Student: The target is a prohead serine protease domain-containing protein from Eubacteriales: MKAEIRADGLHIVGYVNVPGRESRPVITPRGKVIEVIEQRAFQRAIGKVDNIDLKVDHERKIASTKEGSLKVYEDEVGLRAEAAILDEEVIQGAKEGKLKGWSFNMMKVVDEIEERTGKLPLRRVKDFVMTEITLALRKMPVYSSTSIELRAEEEEEVEIRTSECDTAVIDLTEAKKDTINYSECENRILQLKER

The starting binder is a nanobody: QVQLQESGGGLVQAGGSLRLSCKASGIIFSTYNMTWYRQAPGKERELVALIFYGNLRNTVDSVKGRFTISRDNVQNTVYLEMNNLKPEDTAVYYCNARPFLEFPDYWGQGTQVTVSS

Here is the predicted structure of the unmutated complex.
Amino acid sequence: MKAEIRADGLHIVGYVNVPGRESRPVITPRGKVIEVIEQRAFQRAIGKVDNIDLKVDHERKIASTKEGSLKVYEDEVGLRAEAAILDEEVIQGAKEGKLKGWSFNMMKVVDEIEERTGKLPLRRVKDFVMTEITLALRKMPVYSSTSIELRAEEEEEVEIRTSECDTAVIDLTEAKKDTINYSECENRILQLKER
Amino acid sequence: QVQLQESGGGLVQAGGSLRLSCKASGIIFSTYNMTWYRQAPGKERELVALIFYGNLRNTVDSVKGRFTISRDNVQNTVYLEMNNLKPEDTAVYYCNARPFLEFPDYWGQGTQVTVSS
Repeated sequence: MKAEIRADGLHIVGYVNVPGRESRPVITPRGKVIEVIEQRAFQRAIGKVDNIDLKVDHERKIASTKEGSLKVYEDEVGLRAEAAILDEEVIQGAKEGKLKGWSFNMMKVVDEIEERTGKLPLRRVKDFVMTEITLALRKMPVYSSTSIELRAEEEEEVEIRTSECDTAVIDLTEAKKDTINYSECENRILQLKER
Repeated sequence: QVQLQESGGGLVQAGGSLRLSCKASGIIFSTYNMTWYRQAPGKERELVALIFYGNLRNTVDSVKGRFTISRDNVQNTVYLEMNNLKPEDTAVYYCNARPFLEFPDYWGQGTQVTVSS
């Protein structure tokens, strides 16, 4: 995940997940498995919905595809997200090194299970509905890296997948002060900002 | 050299609409992030909306759902469509252009928006 702090907002770019690779052991409604998300499953999931929300802490919406503040797509590497964020808590969290990773939800999962001798079963995730991705701002308990939520009233299982990532933070407001001689440009900026 | 010219301001009744424009010259427009700011009398200038290179955009919560930022890279123009205007939207609106990873940024002269009750 790459986060660029600008004077007027936060530009986040990252890979939420990489399909076609075996996971660490995860707990699913089908039991404990090794999971592989099929290539293009994210592309199909994105095409099934009119909107995908970007949230923080699974509750507060901070961007969405419908609003044009979030772009989500699958490329040759995986599920990529780009977002324009104005939320002050998220921007401050980025400055403090608190951006820990991504989560996404899966509902109505279509899978195939392959039993393997002496190994955990292999779950191939072929299709699902995805309505949100989440930035992980705070430390999460280790056991929350994969979770299952069952909503009794809807009788649908929601699976959450979380990946940790190293975040590169580039604070352009800070870089101007510390690393680059902008003497001529800085004078012009300071004159304009006094207005 | 670099010039930003805002237009489209004026007097409008509450609930009305305005479309602000900011035409840029002297820059490679498609590589600039564009931002609208506003300043009401006696208040600090505040960010309203931004649009990054590649058309990622956002608006602050106080105008979300009412204001829309957009850009036309052929006409070198950024727009702010303002709907359901309220008296608290009364301010001078400023266009700002900032290149990716560079300083300085550039400012327009501003356009007055006045919303009567």

Numbering each chain sequentially, how does it sit?

Tutor: Mostly on CDR2. Its Phe52 lies against target Arg6, Leu10, His11 and Ala84, with Leu56 against the neighbouring strands. Binder Arg57 and Asn58 hydrogen-bond to target backbone, while Leu47 and Leu50 meet target Leu86. Every structure and outcome here is computed, not measured.

Student: Is binding worse or better with F52M+T59P? Besides Phe52, it replaces CDR2's Thr59, which grazes target Leu86.

Tutor: Far worse, by prediction, with no reliable pose. Losing the ring or constraining the backbone could each be responsible.

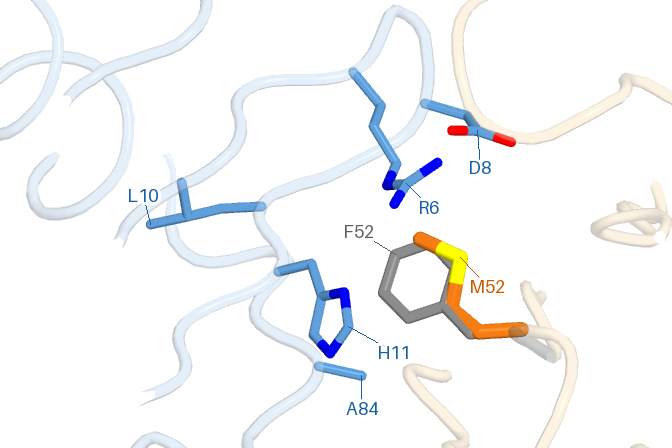
F52M overlaid near target Arg6, Leu10, His11 and Ala84, with the old side chain gray, the new orange and target residues blue. Here and below, any dashes link polar atoms that lie close in one sampled model; the text counts only contacts that most of the models share.

Student: Does L56M+N58Y help or hurt? Leu56 covers target Ser69 to Lys71, Glu82 and Ala83; Asn58 bonds to target Ala84's backbone.

Tutor: It hurts badly in the model, leaving placement uncertain. Tyrosine may be too bulky to replace that small amide.

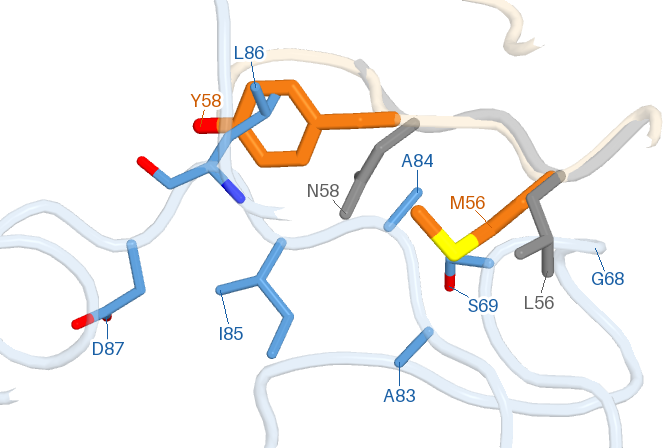
L56M+N58Y overlaid near target Ser69, Ala83, Ala84 and Leu86.

Student: Would you expect G54T+D105E, in CDR2 and CDR3, to loosen the hold? Neither original residue keeps a target contact.

Tutor: No, the predicted hold tightens greatly, and this becomes the parent, the base for further mutations. Thr54 packs against and hydrogen-bonds to target His11, while Glu105 stays free. That bond is the likelier cause, though neither mutation is tested alone.

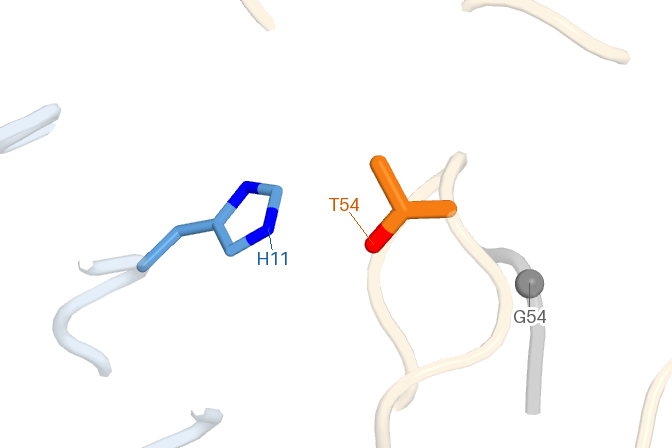
G54T beside target His11.

Student: Would L56Q+R57Q+F103L mature affinity? Leu56 touches target Leu70, Glu82 and Ala83, Arg57 pairs backbones with target Gly68, and CDR3's Phe103 meets target Lys176.

Tutor: No, predicted affinity erodes sharply, and no convincing pose emerges. Polar glutamine may suit Leu56's packing site poorly.

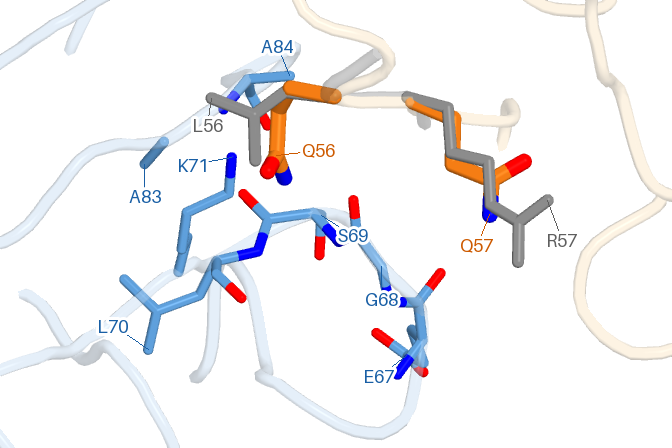
L56Q+R57Q overlaid near target Gly68, Leu70 and Ala83.

Student: Judge L50M+R98Q+L101G: does binding drop? Leu50 rests on target Leu86. In CDR3, Arg98 brushes target Ala7, Leu172 and Thr173, and Leu101 brushes Leu172.

Tutor: Yes, predicted binding drops steeply. The binder shifts, and all three replacements make only glancing contacts. Flexible methionine may pack less snugly on target Leu86.

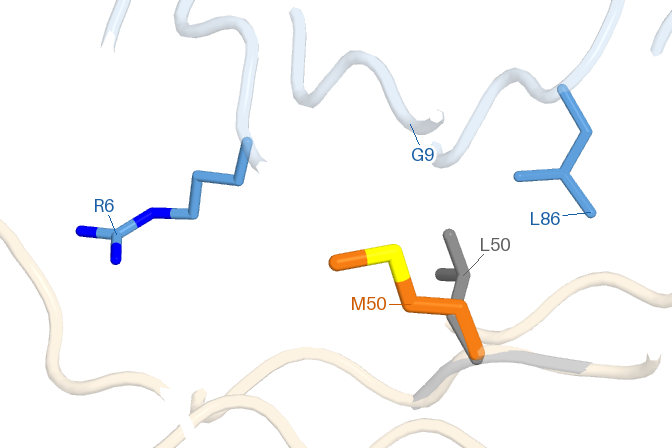
L50M near target Arg6, Gly9 and Leu86.

Student: Worse or better with F52L+L101V+F103W? Phe52 covers target Leu10, His11 and Ala84; the others touch target Leu172 and Lys176, respectively.

Tutor: Far worse as computed, without a trustworthy pose. Leucine may not fill the ring's space, though the CDR3 changes could contribute.

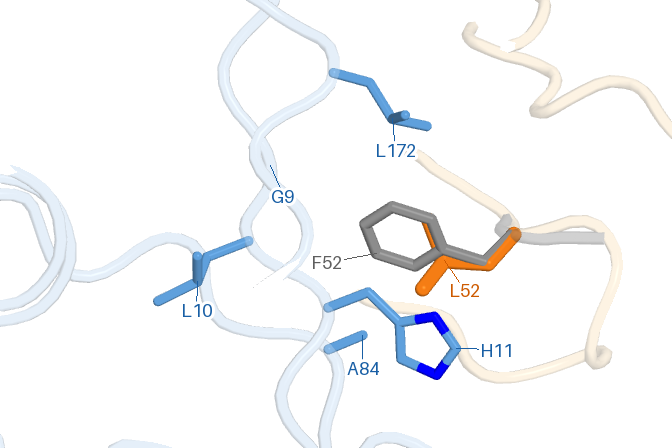
F52L overlaid near target Leu10, His11 and Ala84.

Student: Does Y53E+F103E help or hurt? CDR2's Tyr53 skims target His11, and Phe103 leans on target Lys176.

Tutor: Neither, in the prediction, so the parent stays. Glu53 forms a salt bridge with target Arg6 and Arg57 bonds to target Glu67's backbone, but Glu103 loses contact. Gains and losses may cancel.

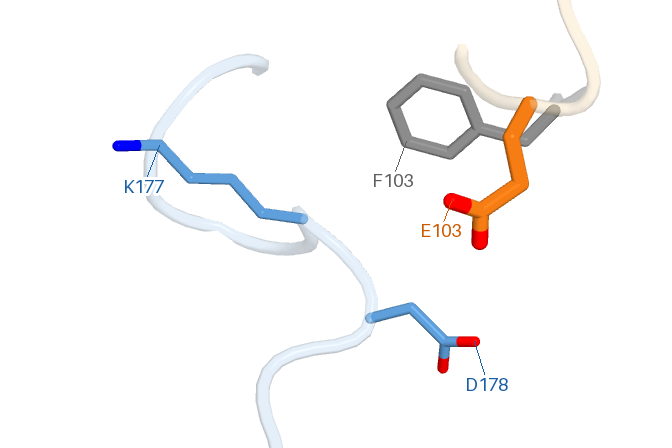
F103E near target Lys177 and Asp178.

Student: Would L56I+F103V loosen the hold? Again, Leu56 lies on the target strands and Phe103 on target Lys176.

Tutor: Yes, the modelled hold loosens. Ile56 touches more residues and Thr54 gains a bond to target Glu82, but Val103 loses contact and Phe52 leaves target Leu10. Isoleucine's branching may disturb CDR2's fit.

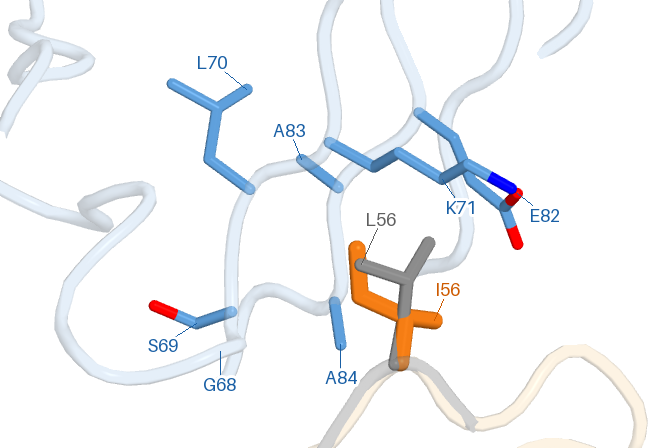
L56I near target Leu70, Glu82 and Ala83.

Student: Would N33D+L101G+F103E mature affinity? CDR1's Asn33 has no lasting contact, Leu101 grazes target Leu172, and Phe103 meets target Lys176.

Tutor: Yes, predicted affinity matures, making this the parent. The pose shifts: Asp33 forms a salt bridge with target Arg6, and Tyr53 packs against that arginine. Gly101 and Glu103 make no stable contact. Charge pairing plausibly helps, but is not isolated.

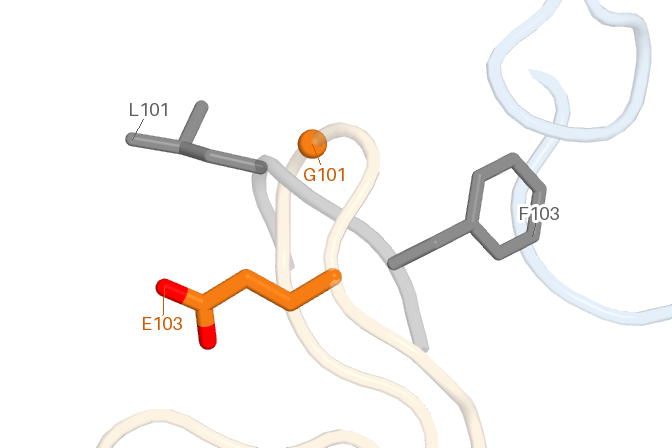
F103E+L101G, with no target residue close enough to draw.

Student: Does binding drop with T31L+Y53E+R57P? CDR1's Thr31 is free, Tyr53 rests on target Arg6, and Arg57 bonds to the backbone of target Gly68 and Ser69.

Tutor: Yes, in the model it drops. Leu31 reaches target Ile189 and Glu53 pairs with target Arg6, but the binder shifts and position 57's hydrogen bonds vanish. Proline lacks a backbone NH, which may explain it.

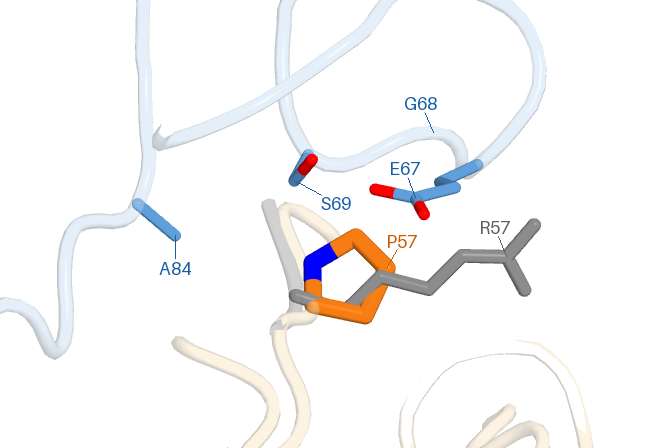
R57P near target Gly68 and Ser69.

Student: Worse or better with R98I+F100E? These CDR3 residues lie against target Ala7 and Leu172, respectively.

Tutor: Worse, by prediction. Ile98 keeps its contact, but Glu100 only brushes target Arg6, Phe52 leaves target Gly9, and Thr54 loses its bond to target His11. CDR3 changes seem to unsettle CDR2.

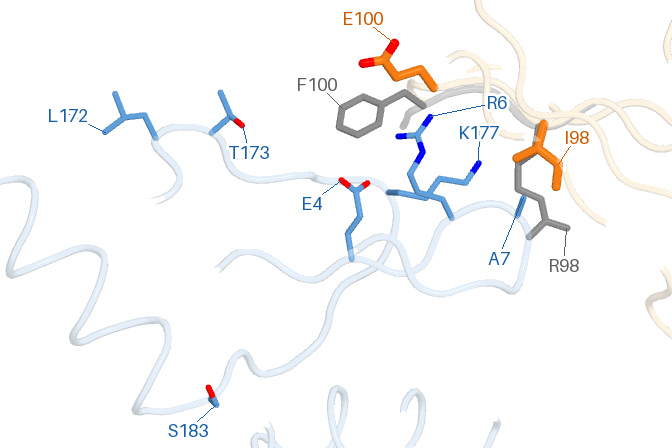
R98I+F100E near target Arg6, Ala7 and Leu172.

Student: Does L50W+T54N help or hurt? Leu50 sits on target Leu86, and Thr54 bonds to target His11.

Tutor: It hurts severely as computed, with no dependable pose. Tryptophan may crowd the site, and asparagine may miss threonine's bonding geometry.

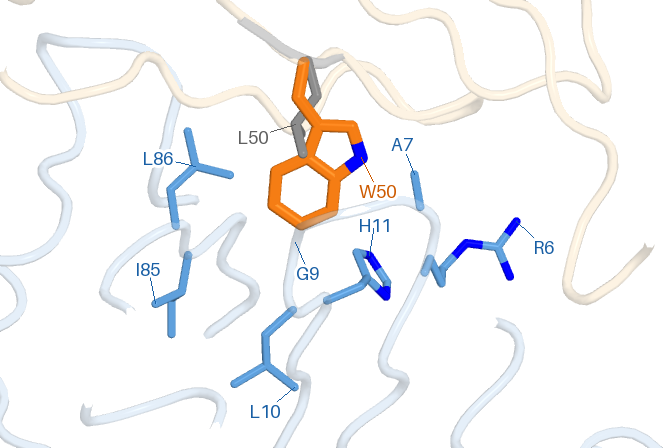
L50W overlaid near target Gly9, Leu10 and Leu86.

Student: Would R57K+F100P loosen the hold? Arg57 pairs with target Gly68 and Ser69, and Phe100 covers target Leu172.

Tutor: No, the predicted hold is about unchanged, and the parent stays. Lys57 keeps the backbone bond to Gly68, though not Ser69, and Pro100 skims target Arg6 and Leu172. Apparently neither original side chain is essential.

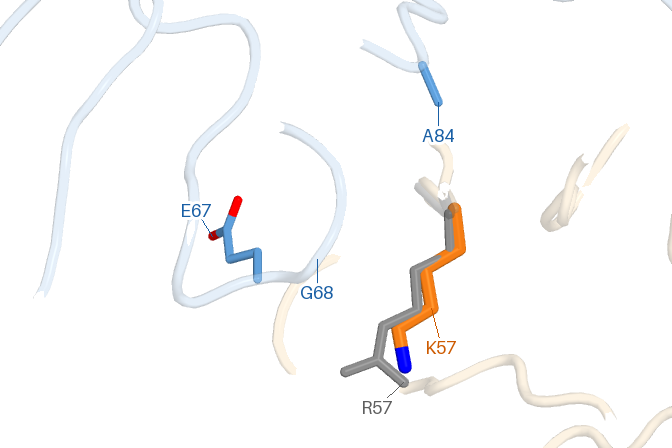
R57K near target Glu67 and Gly68.

Student: Would D33N+F52L mature affinity? Asp33 pairs with target Arg6; Phe52 spans target Arg6, Gly9 to His11, and Ala84.

Tutor: No, computed affinity erodes. The salt bridge disappears, Leu52 retains only target His11 and Ala84, and the shifted pose loses Tyr53's packing and Thr54's bond. Both charge and ring may matter.

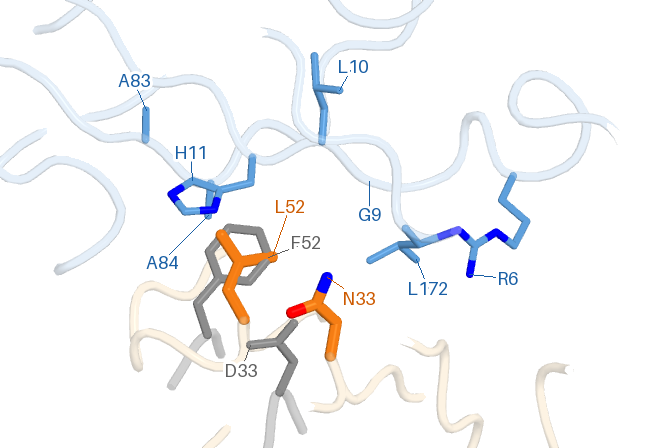
D33N+F52L near target Arg6, His11 and Ala84.

Student: Does binding drop with T35D+R98K? CDR1's Thr35 grazes target Ala7, and Arg98 packs against it.

Tutor: Yes, predicted binding plunges. Both replacements touch target Asp8, and framework Tyr37 loses its hydrogen bond to it. Repulsion between binder Asp35 and target Asp8 is a likely cause.

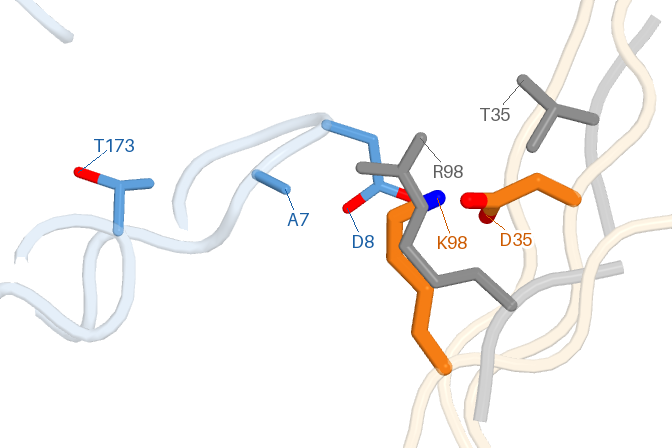
T35D+R98K near target Ala7 and Asp8.

Student: Worse or better with D33V+F100D? Asp33 holds target Arg6, and Phe100 lies on target Leu172.

Tutor: Worse in the model. The pose shifts, Val33 meets target Leu172, and Asp100 grazes target Lys177. Phe52 and Tyr53 both leave target Arg6, suggesting the lost salt bridge helped organize that cluster.

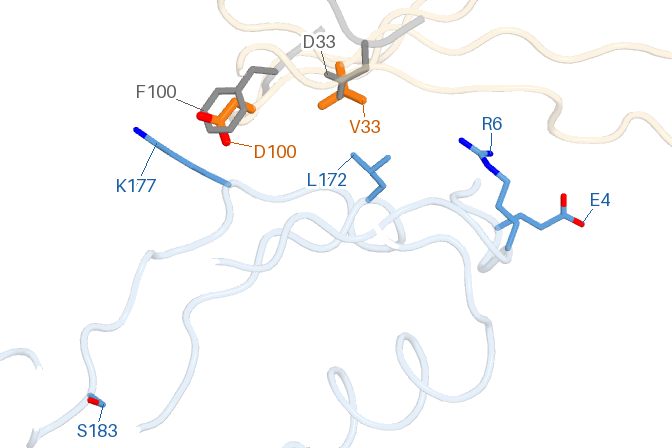
D33V+F100D near target Arg6, Leu172 and Lys177.

Student: Does Y53E+N55G+R57P help or hurt? Tyr53 rests on target Arg6, CDR2's Asn55 brushes target Gly68, and Arg57 bonds to the backbone there.

Tutor: It hurts, by prediction. Glu53 pairs with target Arg6, but Gly55 loses contact, Pro57 makes no backbone bonds, and the binder shifts. The salt bridge apparently cannot compensate.

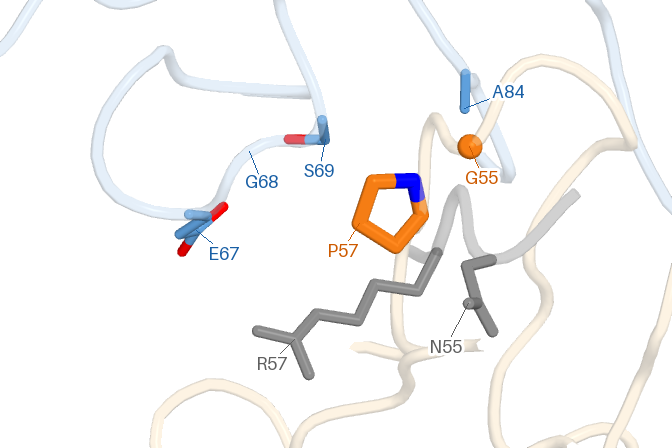
N55G+R57P near target Gly68 and Ser69.

Student: Would N58D+R98P+F100L loosen the hold? Asn58 bonds to the backbone of target Ile62 and Ala84; Arg98 and Phe100 touch target Ala7 and Leu172.

Tutor: Yes, the modelled hold loosens greatly. The pose shifts, Asp58 bonds to target Leu86's backbone instead, Pro98 skims target Asp8, and Leu100 loses contact. Aspartate lacks asparagine's side-chain hydrogen-bond donor, which may matter alongside the CDR3 losses.

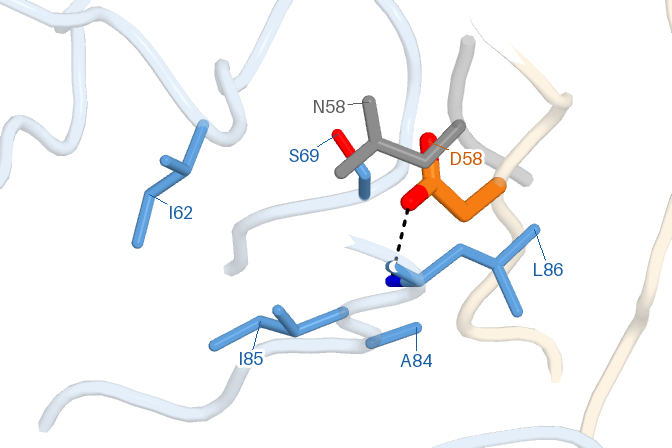
N58D near target Ile62, Ala84 and Leu86.

Student: Which design is best overall?

Tutor: The parent carrying N33D+G54T+L101G+F103E+D105E, predicted to bind far better than the start, with a confidently modelled interface: QVQLQESGGGLVQAGGSLRLSCKASGIIFSTYDMTWYRQAPGKERELVALIFYTNLRNTVDSVKGRFTISRDNVQNTVYLEMNNLKPEDTAVYYCNARPFGEEPEYWGQGTQVTVSS

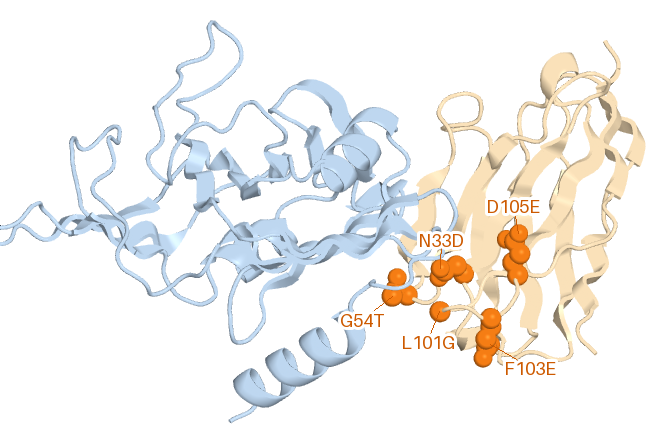
The final complex, target pale blue and binder pale orange, with mutated side chains as orange spheres.

Student: What does this target want from a binder?

Tutor: The mutations came in groups, so individual roles are inferred. The predictions favor a well-fitted CDR2: an aromatic Phe52 over target Leu10, His11 and Ala84, Leu50 against target Leu86, and Leu56 on the adjacent strands. They favor hydrogen bonds from Thr54 to target His11, Asn58 to target backbone, Tyr37 to target Asp8, and position 57's backbone to target Gly68, with arginine or lysine there. Target Arg6 suits an acidic Asp33, with Tyr53 packed alongside. In CDR3, keep Arg98, while 101 and 103 need no hydrophobic side chain. The predictions argue against large rings at 50 or 58, losing the ring at 52, proline at 57, and an acid at 35 facing target Asp8.